# Mutating an antibody Fv against a Clostridium helix-turn-helix protein

The target is a Clostridium helix-turn-helix protein: MSKIREIRIKSQLDTESACNKLGISKSMLYKIETGYRQPSKTLILKMSQLYQCTIEEIYKILGLVN

The starting Fv, with heavy (HC) and light (LC) chains each numbered sequentially: VH: QVQLVQSGAEVKKPGSSVKVSCKASGGSISSYLISWVRQAPGQGLEWMGWIYPKYDLINYAQKFQGRVIITADESSNTAYMELNSLKSEDTAVYYCAKLAYYSSSDSSGGYTYYLRIWGQGTMVTVSS VL: DIVLTQTPLSLPVSLGDQASISCRSSQSLLYNNGNNNLHWYLQKPGQSPKLLIYKASNRDSGVPDRFSGSGSGTDFTLKISRVEAEDLGVYFCSQLGENLRITFGAGTKLELK

Co-folded model of the target and the binder:
């Protein structure tokens, strides 16, 4: 289970609720959570607010920190 | 520790532009989430936008979209807010402020942002 | 964007009075993790705003204990148990919405009768 998926589950958000609030498809959420796709900058901001994580933490979890 | 020092007051004519600077000390501007907020005389606070240079993130309030440009220059450790096509209604004190967060992991681990460190403000007067 | 409605807009007091300021949000600010993302600022005359309360009820460092915040969801209150002269100014509630977009209440001016 990916770290970002764990955080979504800890935020008590199932796939449908998260997709609805993030404005993305279930396919897109799956690809982001498995690392197949990188989220857009806009989506990272939405994830930061929805999951109550800092922008820095979201970048770290997704492996986008240099 | 972290301090934000803004450029001096400006008097501008309608139709012109203004560029206000916000110099950081105590850390690198690239690591800061810097917001711009203005306050017209006797009025409330109005958010204009923010920049997070480390992640190349910028967000503008819809009211200012197309008129405001927020930038940061790492070599001078300075953030800038440029407001174009000035009108008399743009007369205000312009603040830069650094967003910060506090969280306790034993409080369910959540983080939230708030405006903790503010610059001293820059008065911009737009008069014909 | 989320609208924050403050009441009253002007609050005349005598020193030593208790003061109470309300902030109502157009949407719930309570997240699934229990955080209420509502913050309070004081702007004293001629000064920049200063944080007082974060996450609805937590005093920032150096804020006297006569300041307290309460509320959850859409309704929030800031109380001052005994108003001192240094407490005069304008109080703003604030929150970060979707995409970390910031909104402020219109402000409540705490002033002497």
């Amino acid at each position: 289970m990916s770290k970002i998926r764990e955080i979504r589950i800890k935020s008590q958000l199932d796939t449908e609720s998260a997709c609805n609030k993030l404005g993305i498809s279930k396919s897109m959420l799956y690809k982001i959570e498995t690392g197949y796709r990188q989220p857009s900058k806009t989506l990272i901001l939405k994830m930061s607010q929805l999951y109550q994580c800092t922008i820095e933490e979201i970048y770290k979890i997704l492996g986008l920190v240099n | 520790q972290v301090q934000l020092v803004q450029s001096g007051a400006e008097v501008k004519k309608p139709g012109s532009s203004v560029k206000v600077s916000c110099k950081a000390s105590g850390g690198s501007i690239s690591s800061y989430l810097i917001s711009w907020v203005r306050q017209a005389p006797g009025q409330g606070l109005e958010w204009m936008g923010w920049i997070y240079p480390k992640y190349d993130l910028i967000n503008y309030a819809q009211k200012f979209q197309g008129r405001v440009i927020i930038t940061a220059d790492e070599s001078s450790n300075t953030a800038y807010m440029e407001l174009n096509s000035l009108k008399s209604e743009d007369t205000a004190v312009y603040y830069c402020a650094k967003l910060a967060y506090y969280s306790s992991s034993d409080s369910s681990g959540g983080y939230t942002y708030y405006l903790r460190i503010w610059g001293q403000g820059t008065m911009v007067t737009v008069s014909s | 964007d989320i609208v924050l409605t403050q009441t009253p807009l002007s609050l005349p007091v005598s020193l030593g009075d208790q003061a109470s300021i309300s902030c109502r949000s157009s949407q719930s600010l309570l997240y699934n993790n229990g955080n209420n993302n509502l913050h309070w600022y004081l702007q004293k005359p001629g000064q920049s705003p200063k944080l007082l309360i974060y996450k609805a009820s937590n005093r920032d460092s150096g804020v006297p204990d006569r300041f307290s915040g309460s509320g959850s969801g859409t309704d929030f209150t800031l109380k001052i148990s005994r108003v001192e002269a240094e407490d005069l100014g304008v109080y703003f509630c604030s929150q970060l919405g979707e995409n970390l977009r910031i909104t402020f209440g219109a402000g409540t001016k705490l002033e002497l009768k």

All structures and outcomes here are computed predictions, with nothing measured in the lab.

1. If HC tyrosine 52 to phenylalanine and LC leucine 96 to phenylalanine are tested, the design should come out behind the parent sequence. HC Phe52 still rests against target Ile55, but LC residues 31 and 96 lose their hydrogen bonds to target Gln49. Either mutation could be responsible.

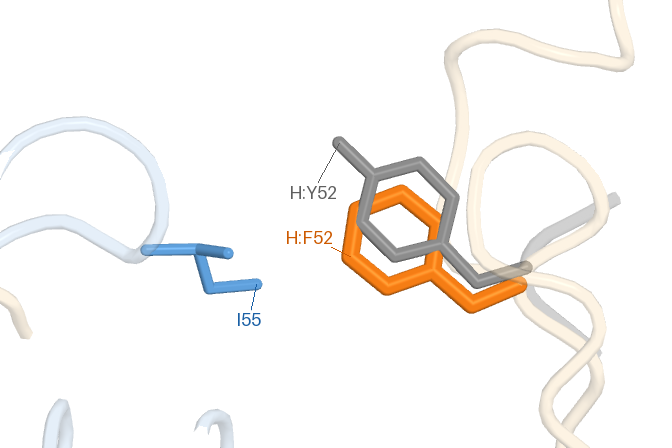
HC tyrosine 52 to phenylalanine beside target Ile55, with the old binder overlaid on the new pose (old side chain gray, new orange, target blue). Here and below, any dashes link polar atoms that lie close in one sampled model; a bond that most other predictions lack is treated as absent in the text.

2. The binder takes HC lysine 54 to glutamine, tyrosine 55 to asparagine and tyrosine 101 to phenylalanine, and predicted binding is severely impaired. No reliable pose emerges. Plausibly, it misses the lysine's salt bridge to target Glu56 and the HC Tyr55 ring that covers target Ile55, Glu56 and Tyr59.

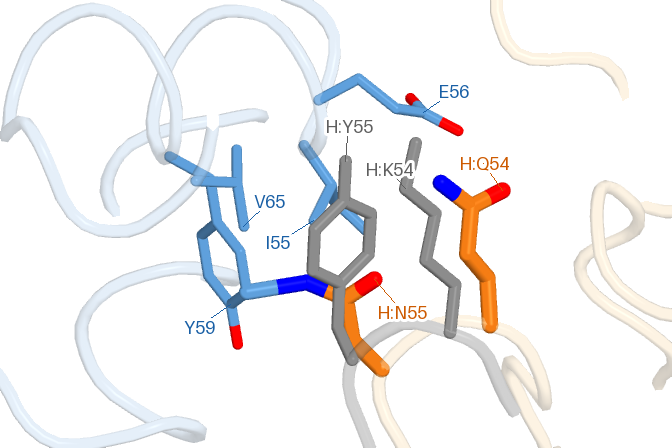
HC tyrosine 55 to asparagine and lysine 54 to glutamine, near target Ile55, Glu56 and Tyr59.

3. The computed outcome for HC leucine 33 to asparagine and tyrosine 101 to asparagine is a large loss. Both positions keep their contacts, grazing target Ile55 and meeting Thr54 respectively, while LC Asn35 loses its hydrogen bond to target Gln52. These modest shifts hardly explain the drop.

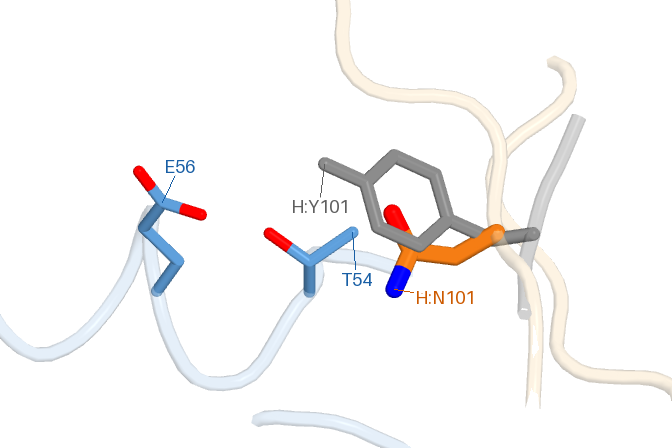
HC tyrosine 101 to asparagine, beside target Thr54 and Glu56.

4. In simulations, the design with HC tryptophan 50 to glutamate, LC leucine 96 to glutamate and LC leucine 100 to valine binds far less favorably. It cannot be placed with confidence. HC Trp50 normally covers target Leu45, a hydrophobic surface that probably suits a carboxylate poorly.

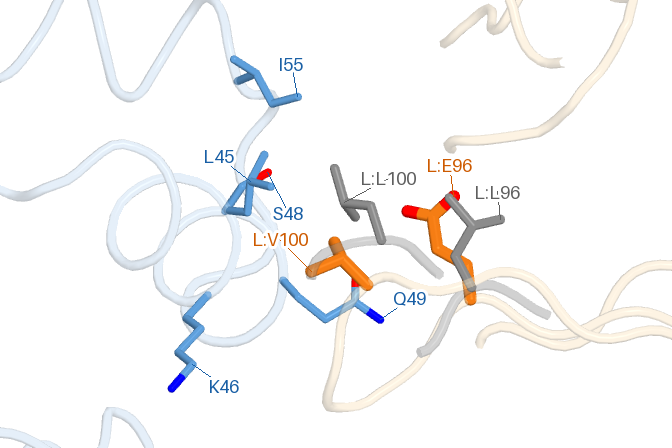
LC leucine 100 to valine and leucine 96 to glutamate, overlaid on the parent pose near target Gln49 and Ile55.

5. With HC tyrosine 101 to leucine, LC asparagine 35 to serine and LC glycine 97 to threonine, the design is expected to trail the parent sequence. The leucine still meets target Thr54, but the shorter serine loses a hydrogen bond to target Gln52, as does the HC Tyr111 backbone.

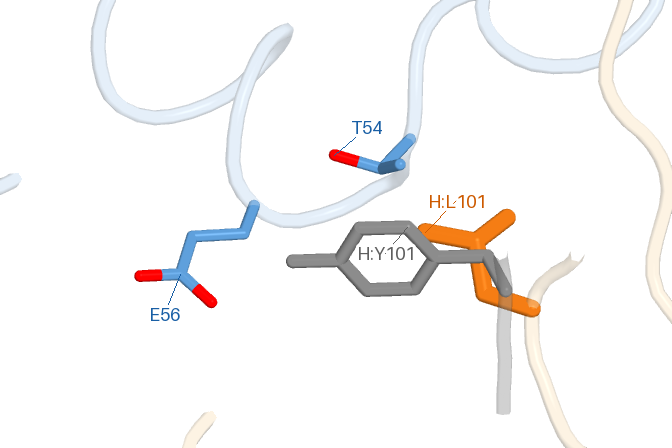
HC tyrosine 101 to leucine, beside target Thr54 and Glu56.

6. Changing HC glycine 110 to serine and tyrosine 111 to phenylalanine has essentially no net effect on predicted binding. HC Phe111 trades a backbone hydrogen bond to target Gln52 for packing and still lies against target Cys53 and Thr54, so the hydroxyl seems dispensable. The starting sequence remains the parent.

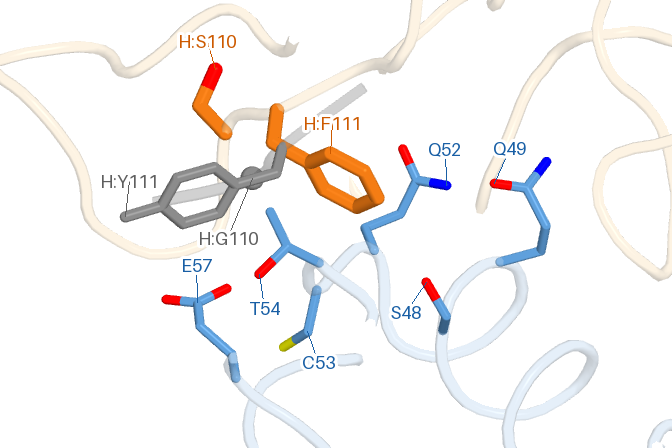
HC tyrosine 111 to phenylalanine and glycine 110 to serine, near target Gln52, Cys53 and Thr54.

7. The modelled outcome for HC leucine 33 to isoleucine, lysine 54 to arginine and tyrosine 55 to phenylalanine is a gain. The arginine keeps the salt bridge to target Glu56 and adds packing against it, while the phenylalanine extends its contacts to target Val65. Fuller coverage of this patch may help, though no mutation is isolated. This becomes the parent sequence.

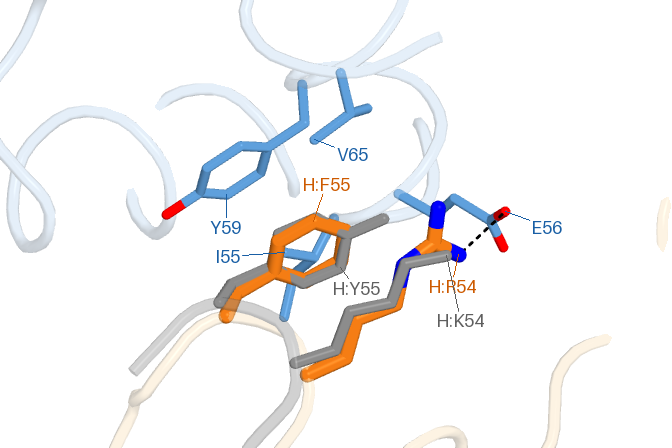
HC tyrosine 55 to phenylalanine and lysine 54 to arginine, near target Ile55, Glu56, Tyr59 and Val65.

8. In simulations, the design with HC arginine 54 to asparagine, HC tyrosine 101 to serine and LC asparagine 99 to leucine binds about as favorably as the parent sequence. Salt bridges to target Glu56 and Lys41 disappear, but LC Glu98 gains one to target Lys46, perhaps compensating. The mutations are not kept.

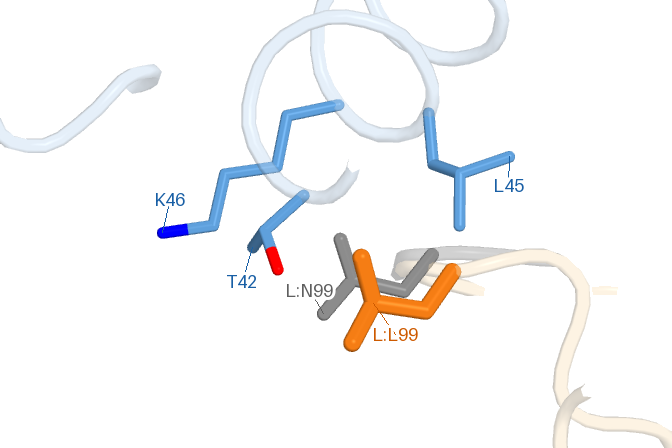
LC asparagine 99 to leucine, beside target Thr42, Leu45 and Lys46.

9. If HC isoleucine 33 to leucine, phenylalanine 55 to tyrosine and aspartate 106 to serine are tested, the design should fall behind the parent sequence. The tyrosine touches the same residues, but HC Arg54 loses its salt bridge to target Glu56. HC position 106 makes no lasting contact, so the two reversions seem the likelier cause.

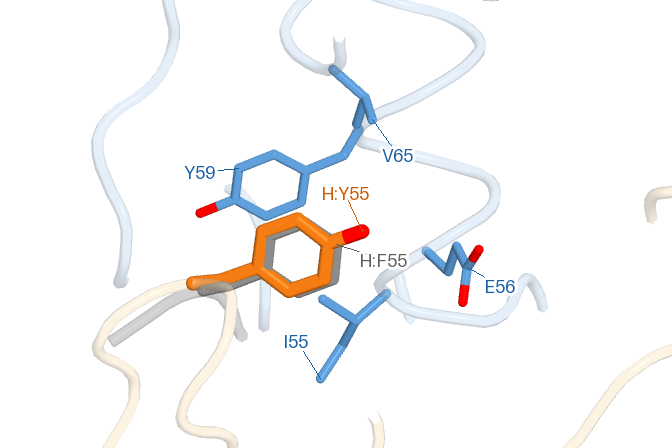
HC phenylalanine 55 to tyrosine, near target Ile55, Glu56, Tyr59 and Val65.

10. The binder takes HC tyrosine 52 to phenylalanine, HC tyrosine 101 to leucine and LC leucine 96 to isoleucine, and predicted binding suffers badly. Both HC replacements keep their contacts, but LC position 96 loses its backbone hydrogen bond to target Gln49. HC Tyr113 also slips off target Thr54, suggesting that the disturbance spreads.

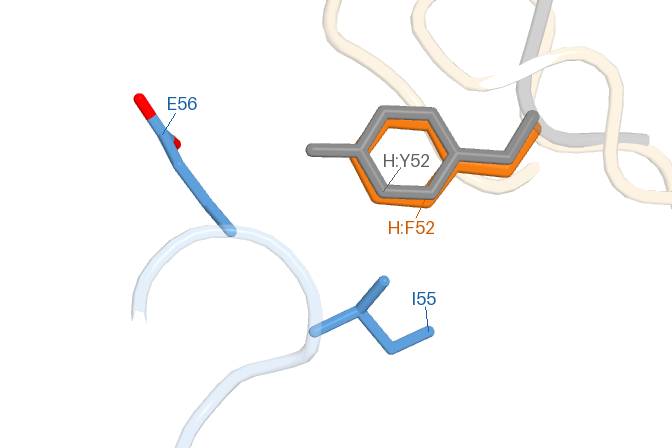
HC tyrosine 52 to phenylalanine, beside target Ile55 and Glu56.

11. For LC asparagine 32 to phenylalanine and leucine 100 to isoleucine, the computed outcome is a gain. LC position 32 exchanges a hydrogen bond to the target Gln12 backbone for ring packing against target Ser11, Tyr51 and Gln52. The isoleucine keeps the leucine's partners, making the ring the likelier contributor. Both mutations enter the parent sequence.

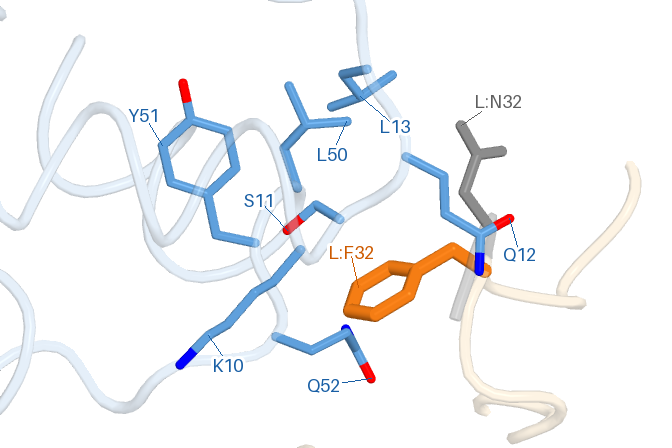
LC asparagine 32 to phenylalanine, near target Ser11, Gln12, Tyr51 and Gln52.

12. In simulations, the design with HC threonine 112 to serine, LC tyrosine 31 to arginine and LC phenylalanine 32 to serine binds far less favorably. The arginine still meets target Gln52, but LC Ser32 only brushes target Ser11, and HC Tyr113 stops packing against target Ile55. Lost aromatic coverage probably contributes.

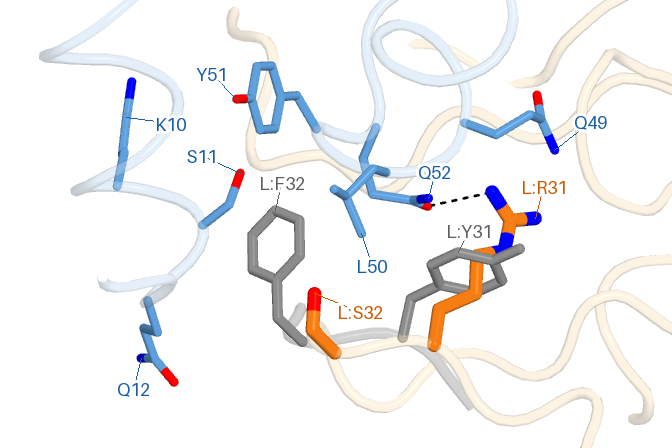
LC phenylalanine 32 to serine and tyrosine 31 to arginine, near target Ser11, Tyr51 and Gln52.

13. With HC aspartate 56 to glutamate and glycine 110 to asparagine, the design is expected to finish about level with the parent sequence. The longer acid keeps its backbone hydrogen bond to target Lys41 but loses the salt bridge. A new backbone bond between HC Asn110 and target Gln52 may offset that. Neither mutation is kept.

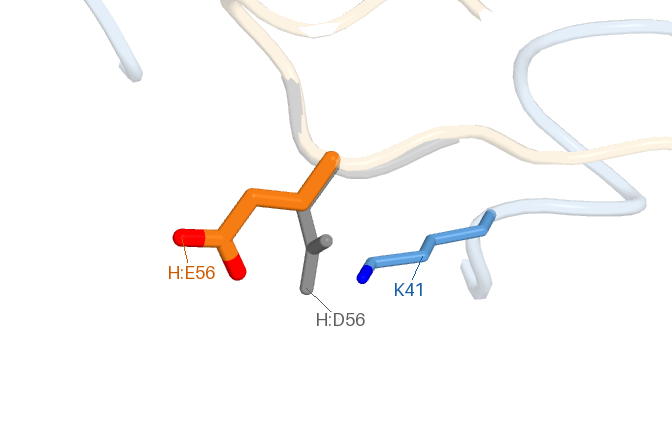
HC aspartate 56 to glutamate, beside target Lys41.

14. Changing HC arginine 54 to asparagine, HC tyrosine 101 to aspartate and LC phenylalanine 32 to asparagine impairs predicted binding. The HC positions let go of target Glu56 and Thr54. LC Asn32 hydrogen-bonds to the target backbone at Ser11 and Gln12, apparently too little to replace the salt bridge and ring packing.

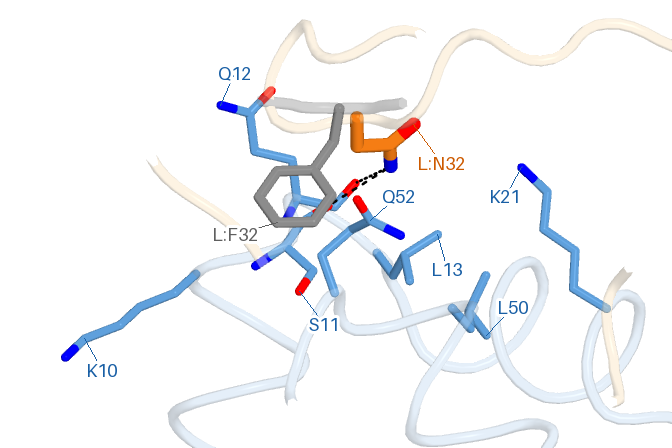
LC phenylalanine 32 to asparagine, near target Ser11, Gln12 and Gln52.

15. The modelled outcome for HC leucine 57 to isoleucine, LC leucine 96 to tyrosine and LC arginine 101 to glutamine is a gain. HC Ile57 stays on target Lys41 but exchanges Ile55 for Leu45 and Tyr59, and HC Asn59 and LC Ile100 also reach target Leu45. LC Tyr96 lies against target Gln49 in place of a backbone hydrogen bond, while LC Gln101 makes no lasting contact. The added packing may outweigh the lost bonding. All three mutations are kept.

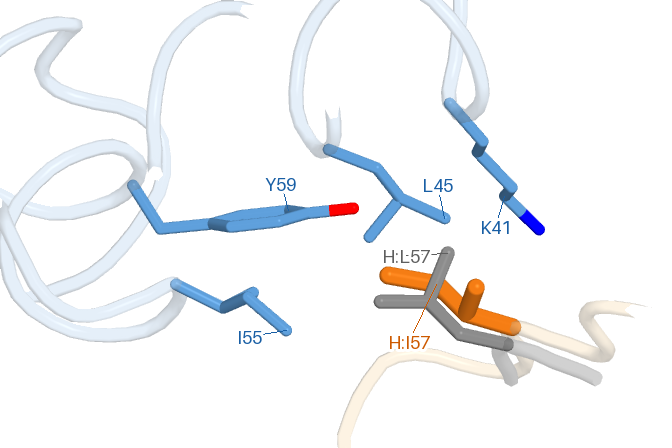
HC leucine 57 to isoleucine, near target Lys41, Leu45, Ile55 and Tyr59.

16. In simulations, the design with HC tyrosine 52 to leucine and tyrosine 101 to valine binds far less favorably than the parent sequence. The leucine still meets target Ile55, but the valine scarcely reaches target Thr54. HC Tyr113 and LC Tyr96 lose packing on target Ile55 and Gln49 respectively, so the removed rings may support the wider interface.

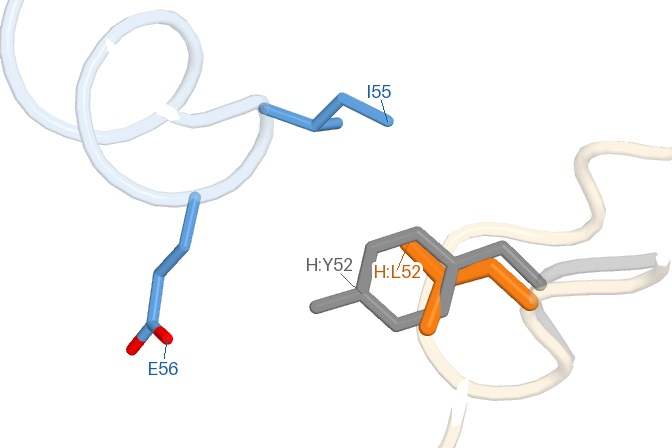
HC tyrosine 52 to leucine, beside target Ile55 and Glu56.

Design 15 is the best overall, with a confidently modelled interface and far better predicted binding than the start: VH: QVQLVQSGAEVKKPGSSVKVSCKASGGSISSYIISWVRQAPGQGLEWMGWIYPRFDIINYAQKFQGRVIITADESSNTAYMELNSLKSEDTAVYYCAKLAYYSSSDSSGGYTYYLRIWGQGTMVTVSS VL: DIVLTQTPLSLPVSLGDQASISCRSSQSLLYFNGNNNLHWYLQKPGQSPKLLIYKASNRDSGVPDRFSGSGSGTDFTLKISRVEAEDLGVYFCSQYGENIQITFGAGTKLELK

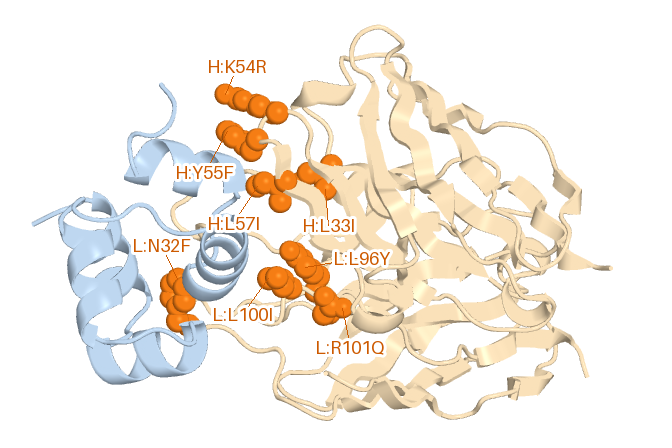
The final complex, with the target pale blue, the binder pale orange and the mutated side chains as orange spheres.

The predictions favor aromatic and branched hydrophobic side chains over target Leu45, Ile55, Tyr59 and Val65, supplied by HC Trp50, Tyr52, Phe55, Ile57 and Tyr113 and by LC Ile100. They also favor rings at LC 32, against target Ser11, Tyr51 and Gln52, and at LC 96, where tyrosine covers target Gln49, although phenylalanine there accompanies a loss. Complementary charges complete the interface: HC Arg54, HC Asp56 and LC Glu98 pair with target Glu56, Lys41 and Lys21 respectively. Individual salt bridges and hydrogen bonds appear exchangeable.

The predictions discourage small polar residues at HC 55 or LC 32, an acid facing target Leu45, and replacing HC Tyr52. HC Tyr101 is safest left on target Thr54, though one design tolerates serine there. Every design combines mutations, so these preferences for single positions remain inferences.